Researcher: The binder covers a lysine-rich surface of helix, strand and loop on large ribosomal subunit protein eL30 from Saccharolobus solfataricus.

The target sequence is: MIKVSEQQVSFEGELKSLLKTGKVIFGAKRAIKYIKLSKVKMVIVASTLRGDLKQDIMHYAKLSNIPVYEYKGSGWDLGTLCGKPFMISTISIIDEGDSKILDIIKER

The starting antibody Fv is: VH: QVQLVQSGAEVKKPGASVKVSCKASGYTFTDLHLHWVRQAPGQGLEWMGYISPRKGEAKYNEKFKGKATMTSDTSASTAYMELSSLRSDDTAVYYCARGEETSQALDYWGQGTTVTVSS VL: DIVMTQSPSTLSASVGDRVTITCKASQSVLIFLAWYQQKPGKAPKLLISDATTLRSGVPSRFSGSGSGTEFTLTISSLQPDDFATYFCQQTFLDPYTFGQGTKLEIK

Folding the sequences together gives this model.
């Protein structure tokens, strides 16, 4: 039986689905806090995230085996993509809901 | 103008079943989860579970597994909850409510459906 | 199951008072805490999501604070319309449990 050919997981599409039915926390400092508590399944960071905060996120995520997805756009681009009137530098995924956002790392 | 409209009040005898409907409008029905919450007379609120219209899958509070069955009909933008083997302590108001983006807080509620179980 | 405990169970206050309702979780719920207002015979109304985010159309005298295990709903200047029962709810882990409610009575 031929399997339906895989469509590449769209980051933008899966992010929107995540926001609809999932549970997320915005903010780099909050991300660091909850990464340390092992409550985060995945972190998304914008390209403009402050270097010191990014370094801390990468450090603690590695210690907790939490994947980090580096979004190539700015925090303003990510905020717009999330439909928010503010900059978003960091998204912590607590629950993916109906989305397949966690599969996006597997394509790297 | 999001609106959740529930079916009317029901009076049932012990052992019967009831099916409550919740018709959604004002948003894309498959975008968000619909939750069910009960409130016994003079009591607080109790979360029963939700249905994902997109997946056609439900998640239940273990307390109500086997008692409640949650389904949806996307062509009618309607969620359903069936309660089986009714007992007098199933007497309550049953609400449907929509899960909010990013949080799953319940941002819009139906008007409630009163189910009364008496002999 | 995460137990949500509200205090006080009943609160009497006068118009203009600052009132505070507390919700304590038996384990951390991060920020996933909502506050609802319910008037007799009506469905609950969402006031605050994510512990601190005020819903559109909710008066600015309502505010929420806290994270983890302790959360507070504050009404900075009580109005006659605020007579109701208030519930907290955690949405971190299913079952998404509610607190037992706080009845706010206006003198």
């Amino acid at each position: 039986m031929i399997k339906v050919s895989e469509q590449q997981v769209s980051f933008e599409g899966e992010l929107k689905s995540l926001l609809k039915t999932g549970k997320v926390i915005f903010g780099a400092k909050r991300a660091i806090k909850y990464i340390k508590l092992s409550k985060v399944k995945m972190v998304i960071v914008a390209s403009t995230l402050r270097g010191d905060l990014k370094q801390d996120i990468m450090h603690y995520a590695k210690l907790s085996n939490i994947p980090v997805y580096e979004y190539k756009g700015s925090g303003w681009d990510l905020g717009t993509l999330c439909g928010k009137p503010f900059m978003i530098s960091t998204i912590s995924i607590i629950d993916e809901g109906d989305s397949k956002i966690l599969d996006i790392i597997k394509e790297r | 103008q999001v609106q959740l409209v529930q079916s009317g009040a029901e009076v049932k005898k012990p052992g019967a079943s009831v099916k409550v409907s919740c018709k959604a409008s004002g948003y894309t029905f498959t975008d968000l989860h619909l939750h069910w919450v009960r409130q016994a007379p003079g009591q607080g609120l109790e979360w029963m579970g939700y249905i994902s219209p997109r997946k056609g899958e439900a998640k239940y509070n273990e307390k109500f597994k086997g008692k409640a069955t949650m389904t949806s009909d996307t062509s009618a933008s309607t969620a359903y909850m069936e309660l089986s083997s009714l007992r007098s302590d199933d007497t309550a108001v049953y609400y449907c409510a929509r899960g909010e983006e990013t949080s799953q807080a319940l941002d819009y509620w139906g008007q409630g459906t009163t189910v009364t179980v008496s002999s | 199951d995460i137990v949500m405990t509200q205090s006080p169970s009943t609160l009497s206050a006068s118009v203009g008072d600052r009132v505070t309702i507390t919700c304590k979780a038996s384990q951390s719920v991060l920020i996933f805490l909502a506050w609802y207002q319910q008037k007799p015979g009506k469905a609950p109304k969402l006031l605050i999501s994510d512990a601190t985010t005020l819903r559109s159309g909710v008066p600015s005298r309502f505010s929420g604070s806290g994270s983890g295990t302790e959360f507070t709903l504050t009404i900075s200047s009580l109005q006659p319309d605020d007579f109701a029962t208030y519930f907290c709810q955690q949405t971190f882990l299913d079952p998404y449990t509610f607190g037992q409610g706080t009845k706010l009575e206006i003198k």

How do they meet?

Modeller: The structures and binding outcomes here are all computed, and would take experiments to confirm. Numbering runs sequentially along each chain, without an antibody scheme. The heavy-chain loops cover target L19 through V24, along with D98. The light-chain loops lie over target I25, Y34 and I94 and gather around K23.

Researcher: In the first round, is the light-chain L30Y variant predicted to bind worse than the start?

Modeller: Yes, worse. In CDR-L1, leucine rests against target I25, Y34, K39 and I94. Tyrosine reaches target L37 but loses I94, suggesting that the ring fits this largely hydrophobic patch less well. Leucine stays.

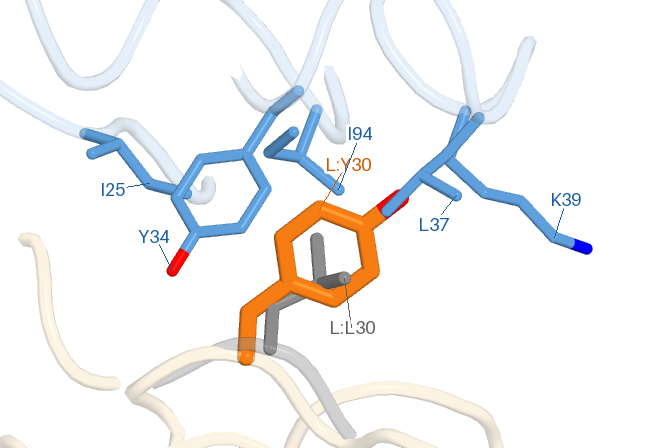
Light-chain L30Y, with the old side chain gray, the new one orange, and target I25, Y34, L37, K39 and I94 blue. Only one of the repeated predictions is pictured each time, with dashes for its possible hydrogen bonds; the text counts only contacts that most of the models share.

Researcher: What is the expected outcome of heavy-chain T102E with light-chain D94Y?

Modeller: Probably unchanged binding, so the pair is not kept. In CDR-H3, threonine makes backbone-to-backbone hydrogen bonds with target L19 and V24. Glutamate loses V24 but forms a salt bridge with target K84. In CDR-L3, tyrosine hydrogen-bonds to target D95, where aspartate has no stable contact. Gains and losses may cancel.

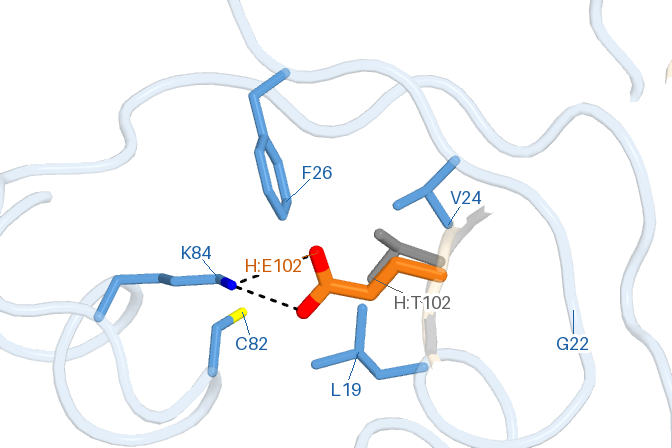
Heavy-chain T102E with target L19, V24, F26 and K84.

Researcher: Is the design a worse binder after light-chain D94Y alone?

Modeller: No, it is predicted to bind better, and becomes the best design so far. Tyrosine only grazes target D95 here, and light-chain F92 loses its backbone hydrogen bond to target K23, so contacts explain little. Removing a negative charge near D95 may relieve repulsion.

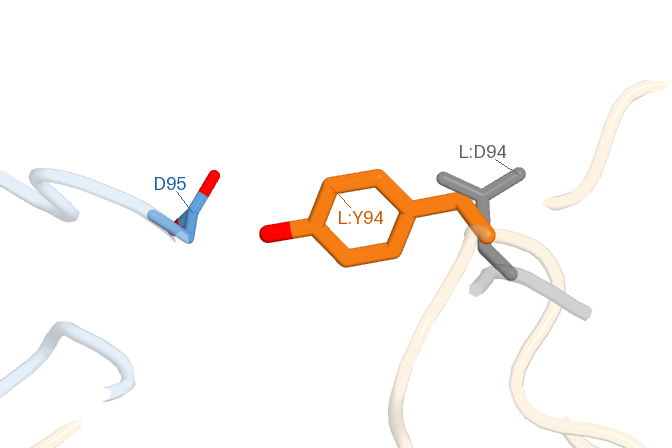
Light-chain D94Y with target D95.

Researcher: From that design, which direction does binding move with light-chain L30F?

Modeller: Sharply downward in the prediction, so leucine stays. The binder can no longer be placed reliably, leaving no contacts to compare with leucine's hold around target I25 and I94. Alongside the tyrosine result, this suggests that aromatic rings suit the position poorly.

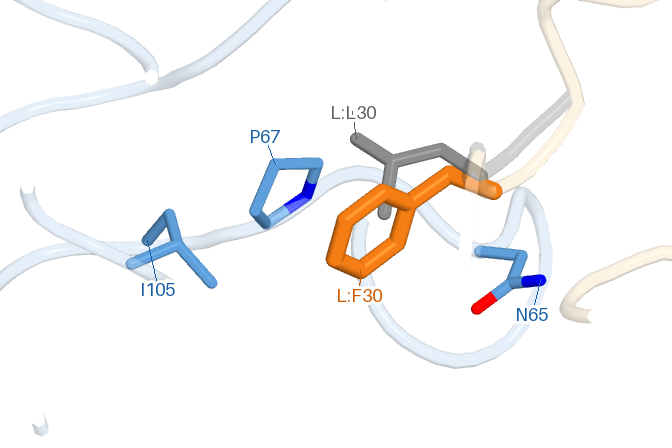
Light-chain L30F, with the old binder overlaid on the new pose, and target N65, P67 and I105.

Researcher: True or false: heavy-chain E100M with light-chain Y96D strengthens binding.

Modeller: True, predicted binding improves slightly, and both carry forward. In CDR-H3, methionine brushes target K20, where glutamate has no lasting contact. In CDR-L3, aspartate trades tyrosine's hydrogen bond to target K23 for a faint contact, though its charge complements the lysine. Light-chain Y94 now leans on K23, and light-chain F92 regains its backbone bond there. Neither mutation can take the credit alone.

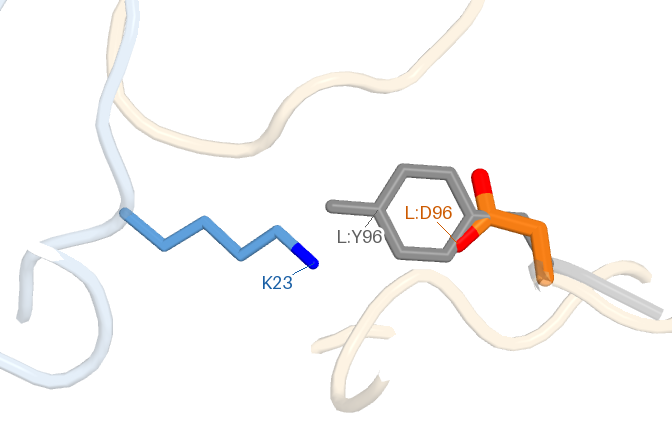
Light-chain Y96D with target K23.

Researcher: Would heavy-chain M100E and E101A together help or hurt?

Modeller: Neither, really, by the prediction, so neither is kept. Position 100 loses its light touch on target K20. Alanine at 101 still meets K20 but gives up the salt bridge and the contact with target L19. That CDR-H3 bridge seems dispensable in this combination, perhaps because water competes for surface charges.

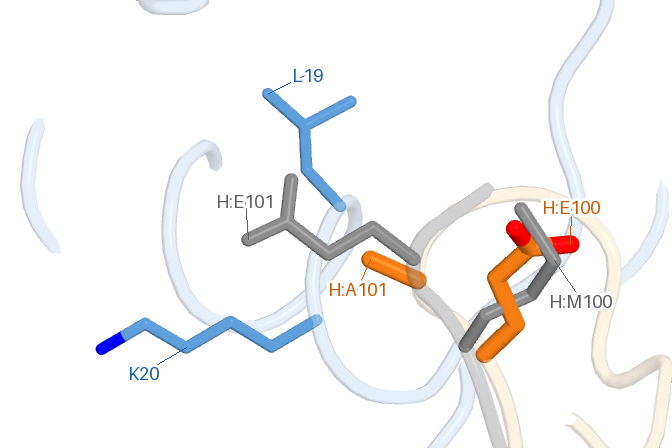
Heavy-chain M100E and E101A with target L19 and K20.

Researcher: Is the variant with just heavy-chain T102E added worse at binding than the best design so far?

Modeller: Yes, it is predicted to be worse, and threonine stays. Glutamate again gains a bridge to target K84 while losing the backbone bond and packing with V24. Heavy-chain D31 and L32 also stop packing against target K20. Close backbone pairing appears worth more than the added charge pair, and light-chain D94Y may mask that cost in the earlier round.

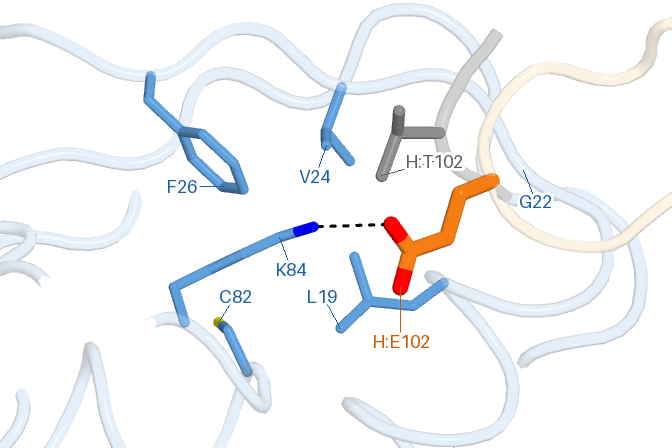
Heavy-chain T102E with target L19, V24, F26 and K84.

Researcher: What outcome is expected from heavy-chain K55Y?

Modeller: Probably unchanged binding, and lysine stays. Either side chain at this CDR-H2 position lies against target D98, which suggests that the contact does not need a positive charge.

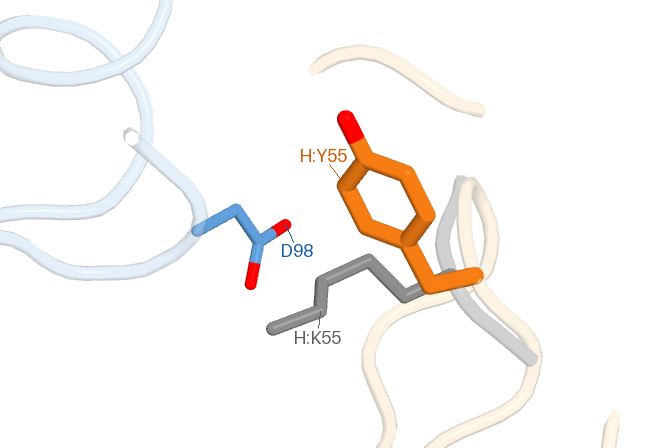
Heavy-chain K55Y with target D98.

Researcher: Does the design bind worse after heavy-chain K55R?

Modeller: No, it is predicted to bind about the same, so lysine stays again. Arginine keeps the packing and adds a salt bridge to target D98, while heavy-chain R54 gains hydrogen bonds to target S17 and the D98 backbone. Light-chain F92 loses its bond to target K23. Extra polar contacts need not bring a net gain.

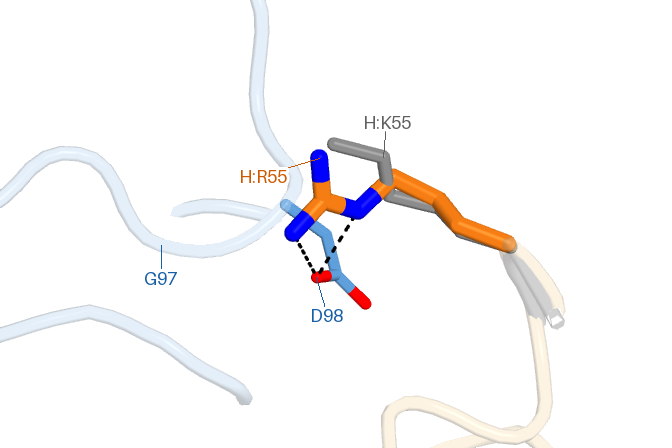
Heavy-chain K55R with target G97 and D98.

Researcher: Which way does binding move with light-chain L93E?

Modeller: Upward, as modelled, making this the best design so far. Leucine and glutamate both merely skim target K23 from CDR-L3, while heavy-chain T102 gains contact with target F26. The local contacts do not explain the gain, but an acidic side chain may suit this lysine-rich neighbourhood better than a hydrophobic one with little to rest against.

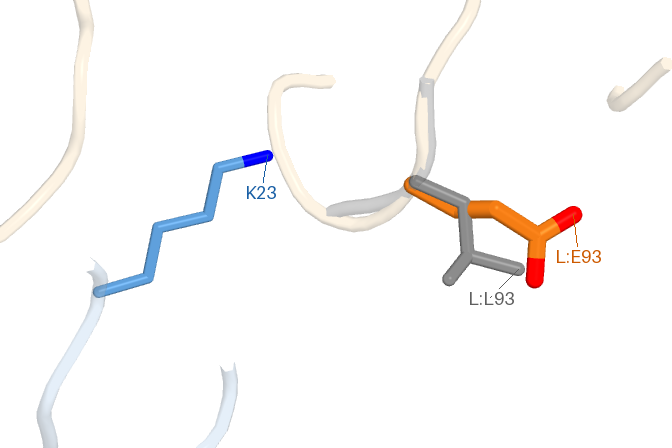
Light-chain L93E with target K23.

Researcher: True or false: light-chain F92W with Y94W strengthens binding.

Modeller: False; predicted binding gets far weaker, and both are dropped. Tryptophan at 92 keeps target I94 and adds K39, but loses the backbone bond to K23. At 94 it meets K23, as tyrosine does. Light-chain L30 also loses target K39 and I94. The larger CDR-L3 rings may crowd their neighbours, though their effects cannot be separated.

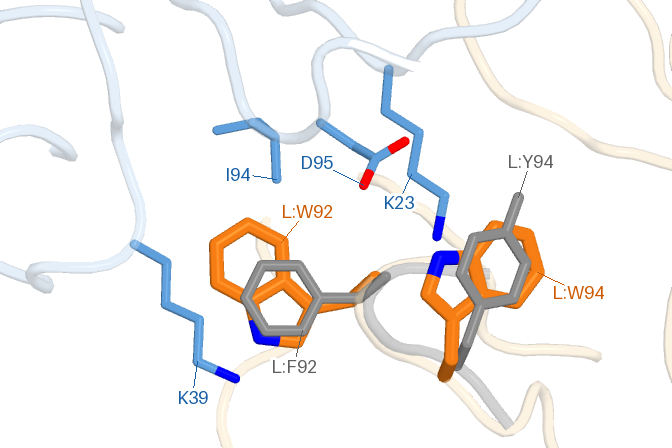
Light-chain F92W and Y94W with target K23, K39, I94 and D95.

Researcher: Would heavy-chain L32H help or hurt the interaction?

Modeller: Neither, in the prediction, so leucine stays. It sits against target K20 from CDR-H1, whereas histidine only brushes K20 and T21. Heavy-chain D31 switches its salt bridge from target K20 to K16, and heavy-chain E101 gains one with target K84. These alternative lysine partners may make up for the looser packing.

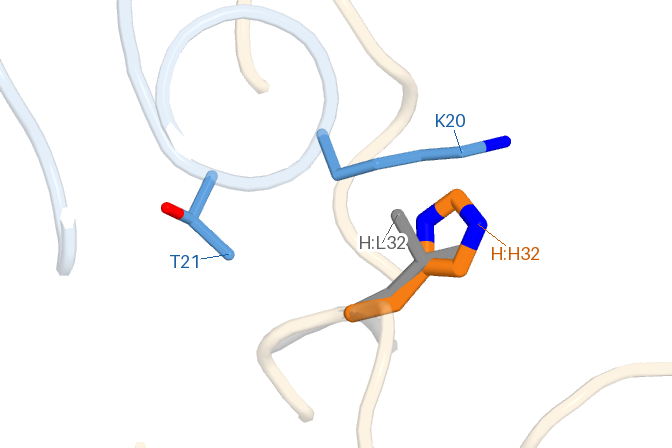
Heavy-chain L32H with target K20 and T21.

Researcher: Is the variant with light-chain L30D and F92M worse than the best design so far?

Modeller: Yes, its computed binding is worse, and neither is kept. Aspartate gains a salt bridge to target R30 and a hydrogen bond to Y34, but loses K39 and I94. Methionine touches target Y34, K39 and I94, without phenylalanine's backbone bond to K23. Light-chain I31 also loses target I25. Polar contacts may be a poor exchange for the original packing, but either mutation could be responsible.

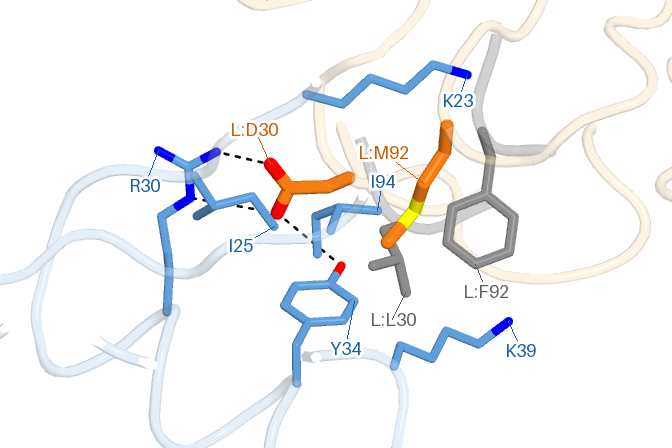
Light-chain L30D and F92M with target K23, I25, R30, Y34, K39 and I94.

Researcher: What is the expected binding outcome of heavy-chain Q104N?

Modeller: Probably diminished binding, so glutamine stays. From CDR-H3, it hydrogen-bonds to the backbone of target K20 and nestles against T21 and K23. Asparagine bonds to the T21 backbone instead and loses that packing. It carries the same amide on a side chain one carbon shorter, so reach seems to matter.

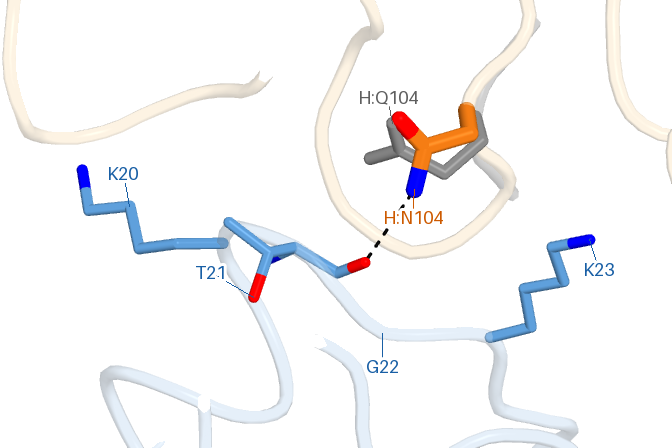
Heavy-chain Q104N with target K20, T21, G22 and K23.

Researcher: Is this a worse binder after heavy-chain R54K?

Modeller: Yes, it is predicted to bind worse, and arginine stays. In CDR-H2, arginine makes only glancing contact with target D98, as lysine does with S17 and D98. Farther away, heavy-chain T102 loses target F26 and light-chain L30 loses target K39, while light-chain D96 gains a bridge to target K23. These contacts offer no clear explanation.

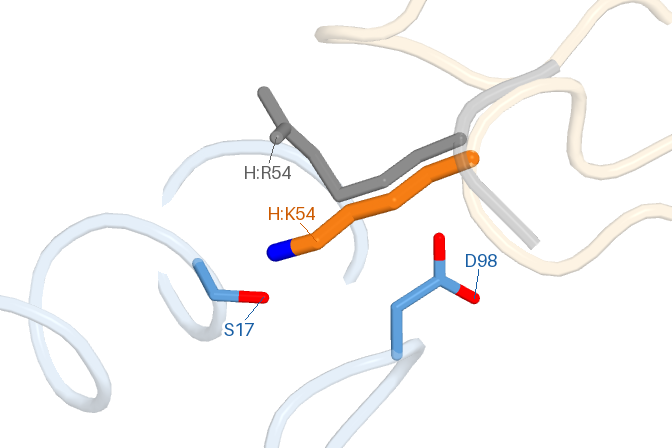
Heavy-chain R54K with target S17 and D98.

Researcher: Which direction does binding move with heavy-chain H33D?

Modeller: Steeply downward, as computed, so histidine stays. It rests against target T21 and D98 from CDR-H1 and hydrogen-bonds to D98. With aspartate, no dependable binding arrangement emerges. Losing the ring and putting a negative charge beside D98 is a plausible cause.

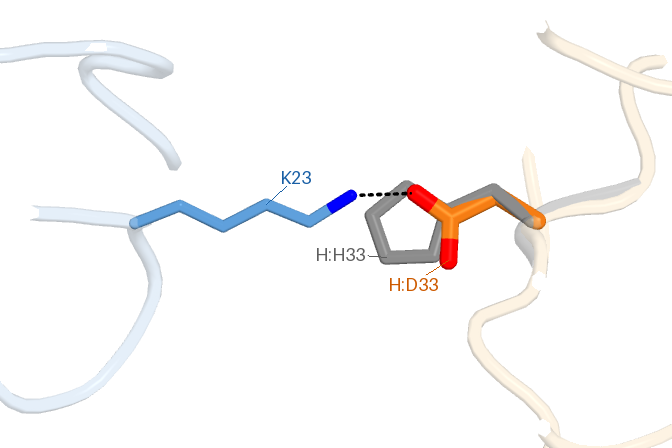
Heavy-chain H33D, with the old binder overlaid on the new pose, and target K23.

Researcher: True or false: light-chain T91S strengthens binding.

Modeller: False; predicted binding is essentially unchanged, and threonine stays. Both residues bond to target K23 through the CDR-L3 backbone, which may be why threonine's methyl group matters little. Light-chain F92 loses its own bond to K23 without evident cost.

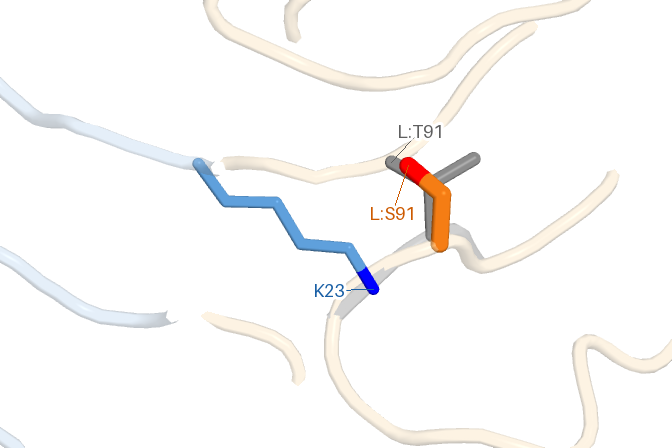
Light-chain T91S with target K23.

Researcher: Which design is best overall?

Modeller: The one carrying heavy-chain E100M and light-chain L93E, D94Y and Y96D. It is predicted to bind far better than the start, with a confidently modelled interface.

Its sequence is: VH: QVQLVQSGAEVKKPGASVKVSCKASGYTFTDLHLHWVRQAPGQGLEWMGYISPRKGEAKYNEKFKGKATMTSDTSASTAYMELSSLRSDDTAVYYCARGMETSQALDYWGQGTTVTVSS VL: DIVMTQSPSTLSASVGDRVTITCKASQSVLIFLAWYQQKPGKAPKLLISDATTLRSGVPSRFSGSGSGTEFTLTISSLQPDDFATYFCQQTFEYPDTFGQGTKLEIK

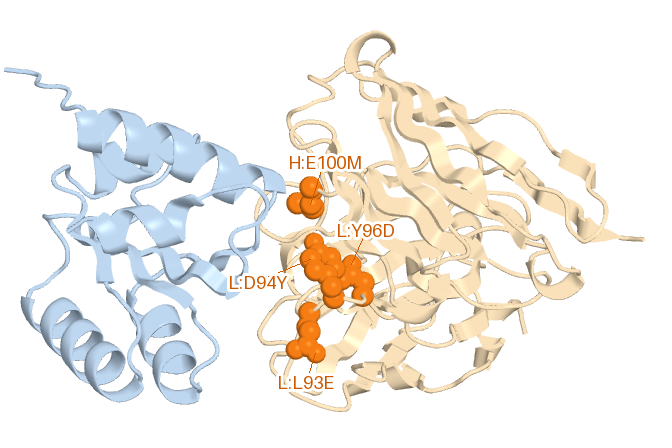
The whole final complex, with the target pale blue, the binder pale orange, and side chains that differ from the start as orange spheres.

Researcher: What does this target want from a binder?

Modeller: The predictions favor leucine at light-chain 30, joined by light-chain I31, F32 and F92 over the patch around target I25 and I94. They favor heavy-chain H33 against target T21 and D98, compact heavy-chain T102 pairing with the backbone of target L19 and V24, and the long amide of heavy-chain Q104. Arginine is preferred to lysine at heavy-chain 54, for unclear reasons.

Near target K23, they favor glutamate at light-chain 93 and tyrosine at light-chain 94, with a slight joint benefit from light-chain D96 and heavy-chain M100. Heavy-chain 32 and 55 and light-chain 91 tolerate the substitutions tried.

They argue against aromatic rings at light-chain 30, paired tryptophans at light-chain 92 and 94, acidic residues at heavy-chain 33 or 102, and a shorter side chain at heavy-chain 104. Even on this highly charged surface, they favor keeping close packing and backbone pairing over trading them for a new salt bridge.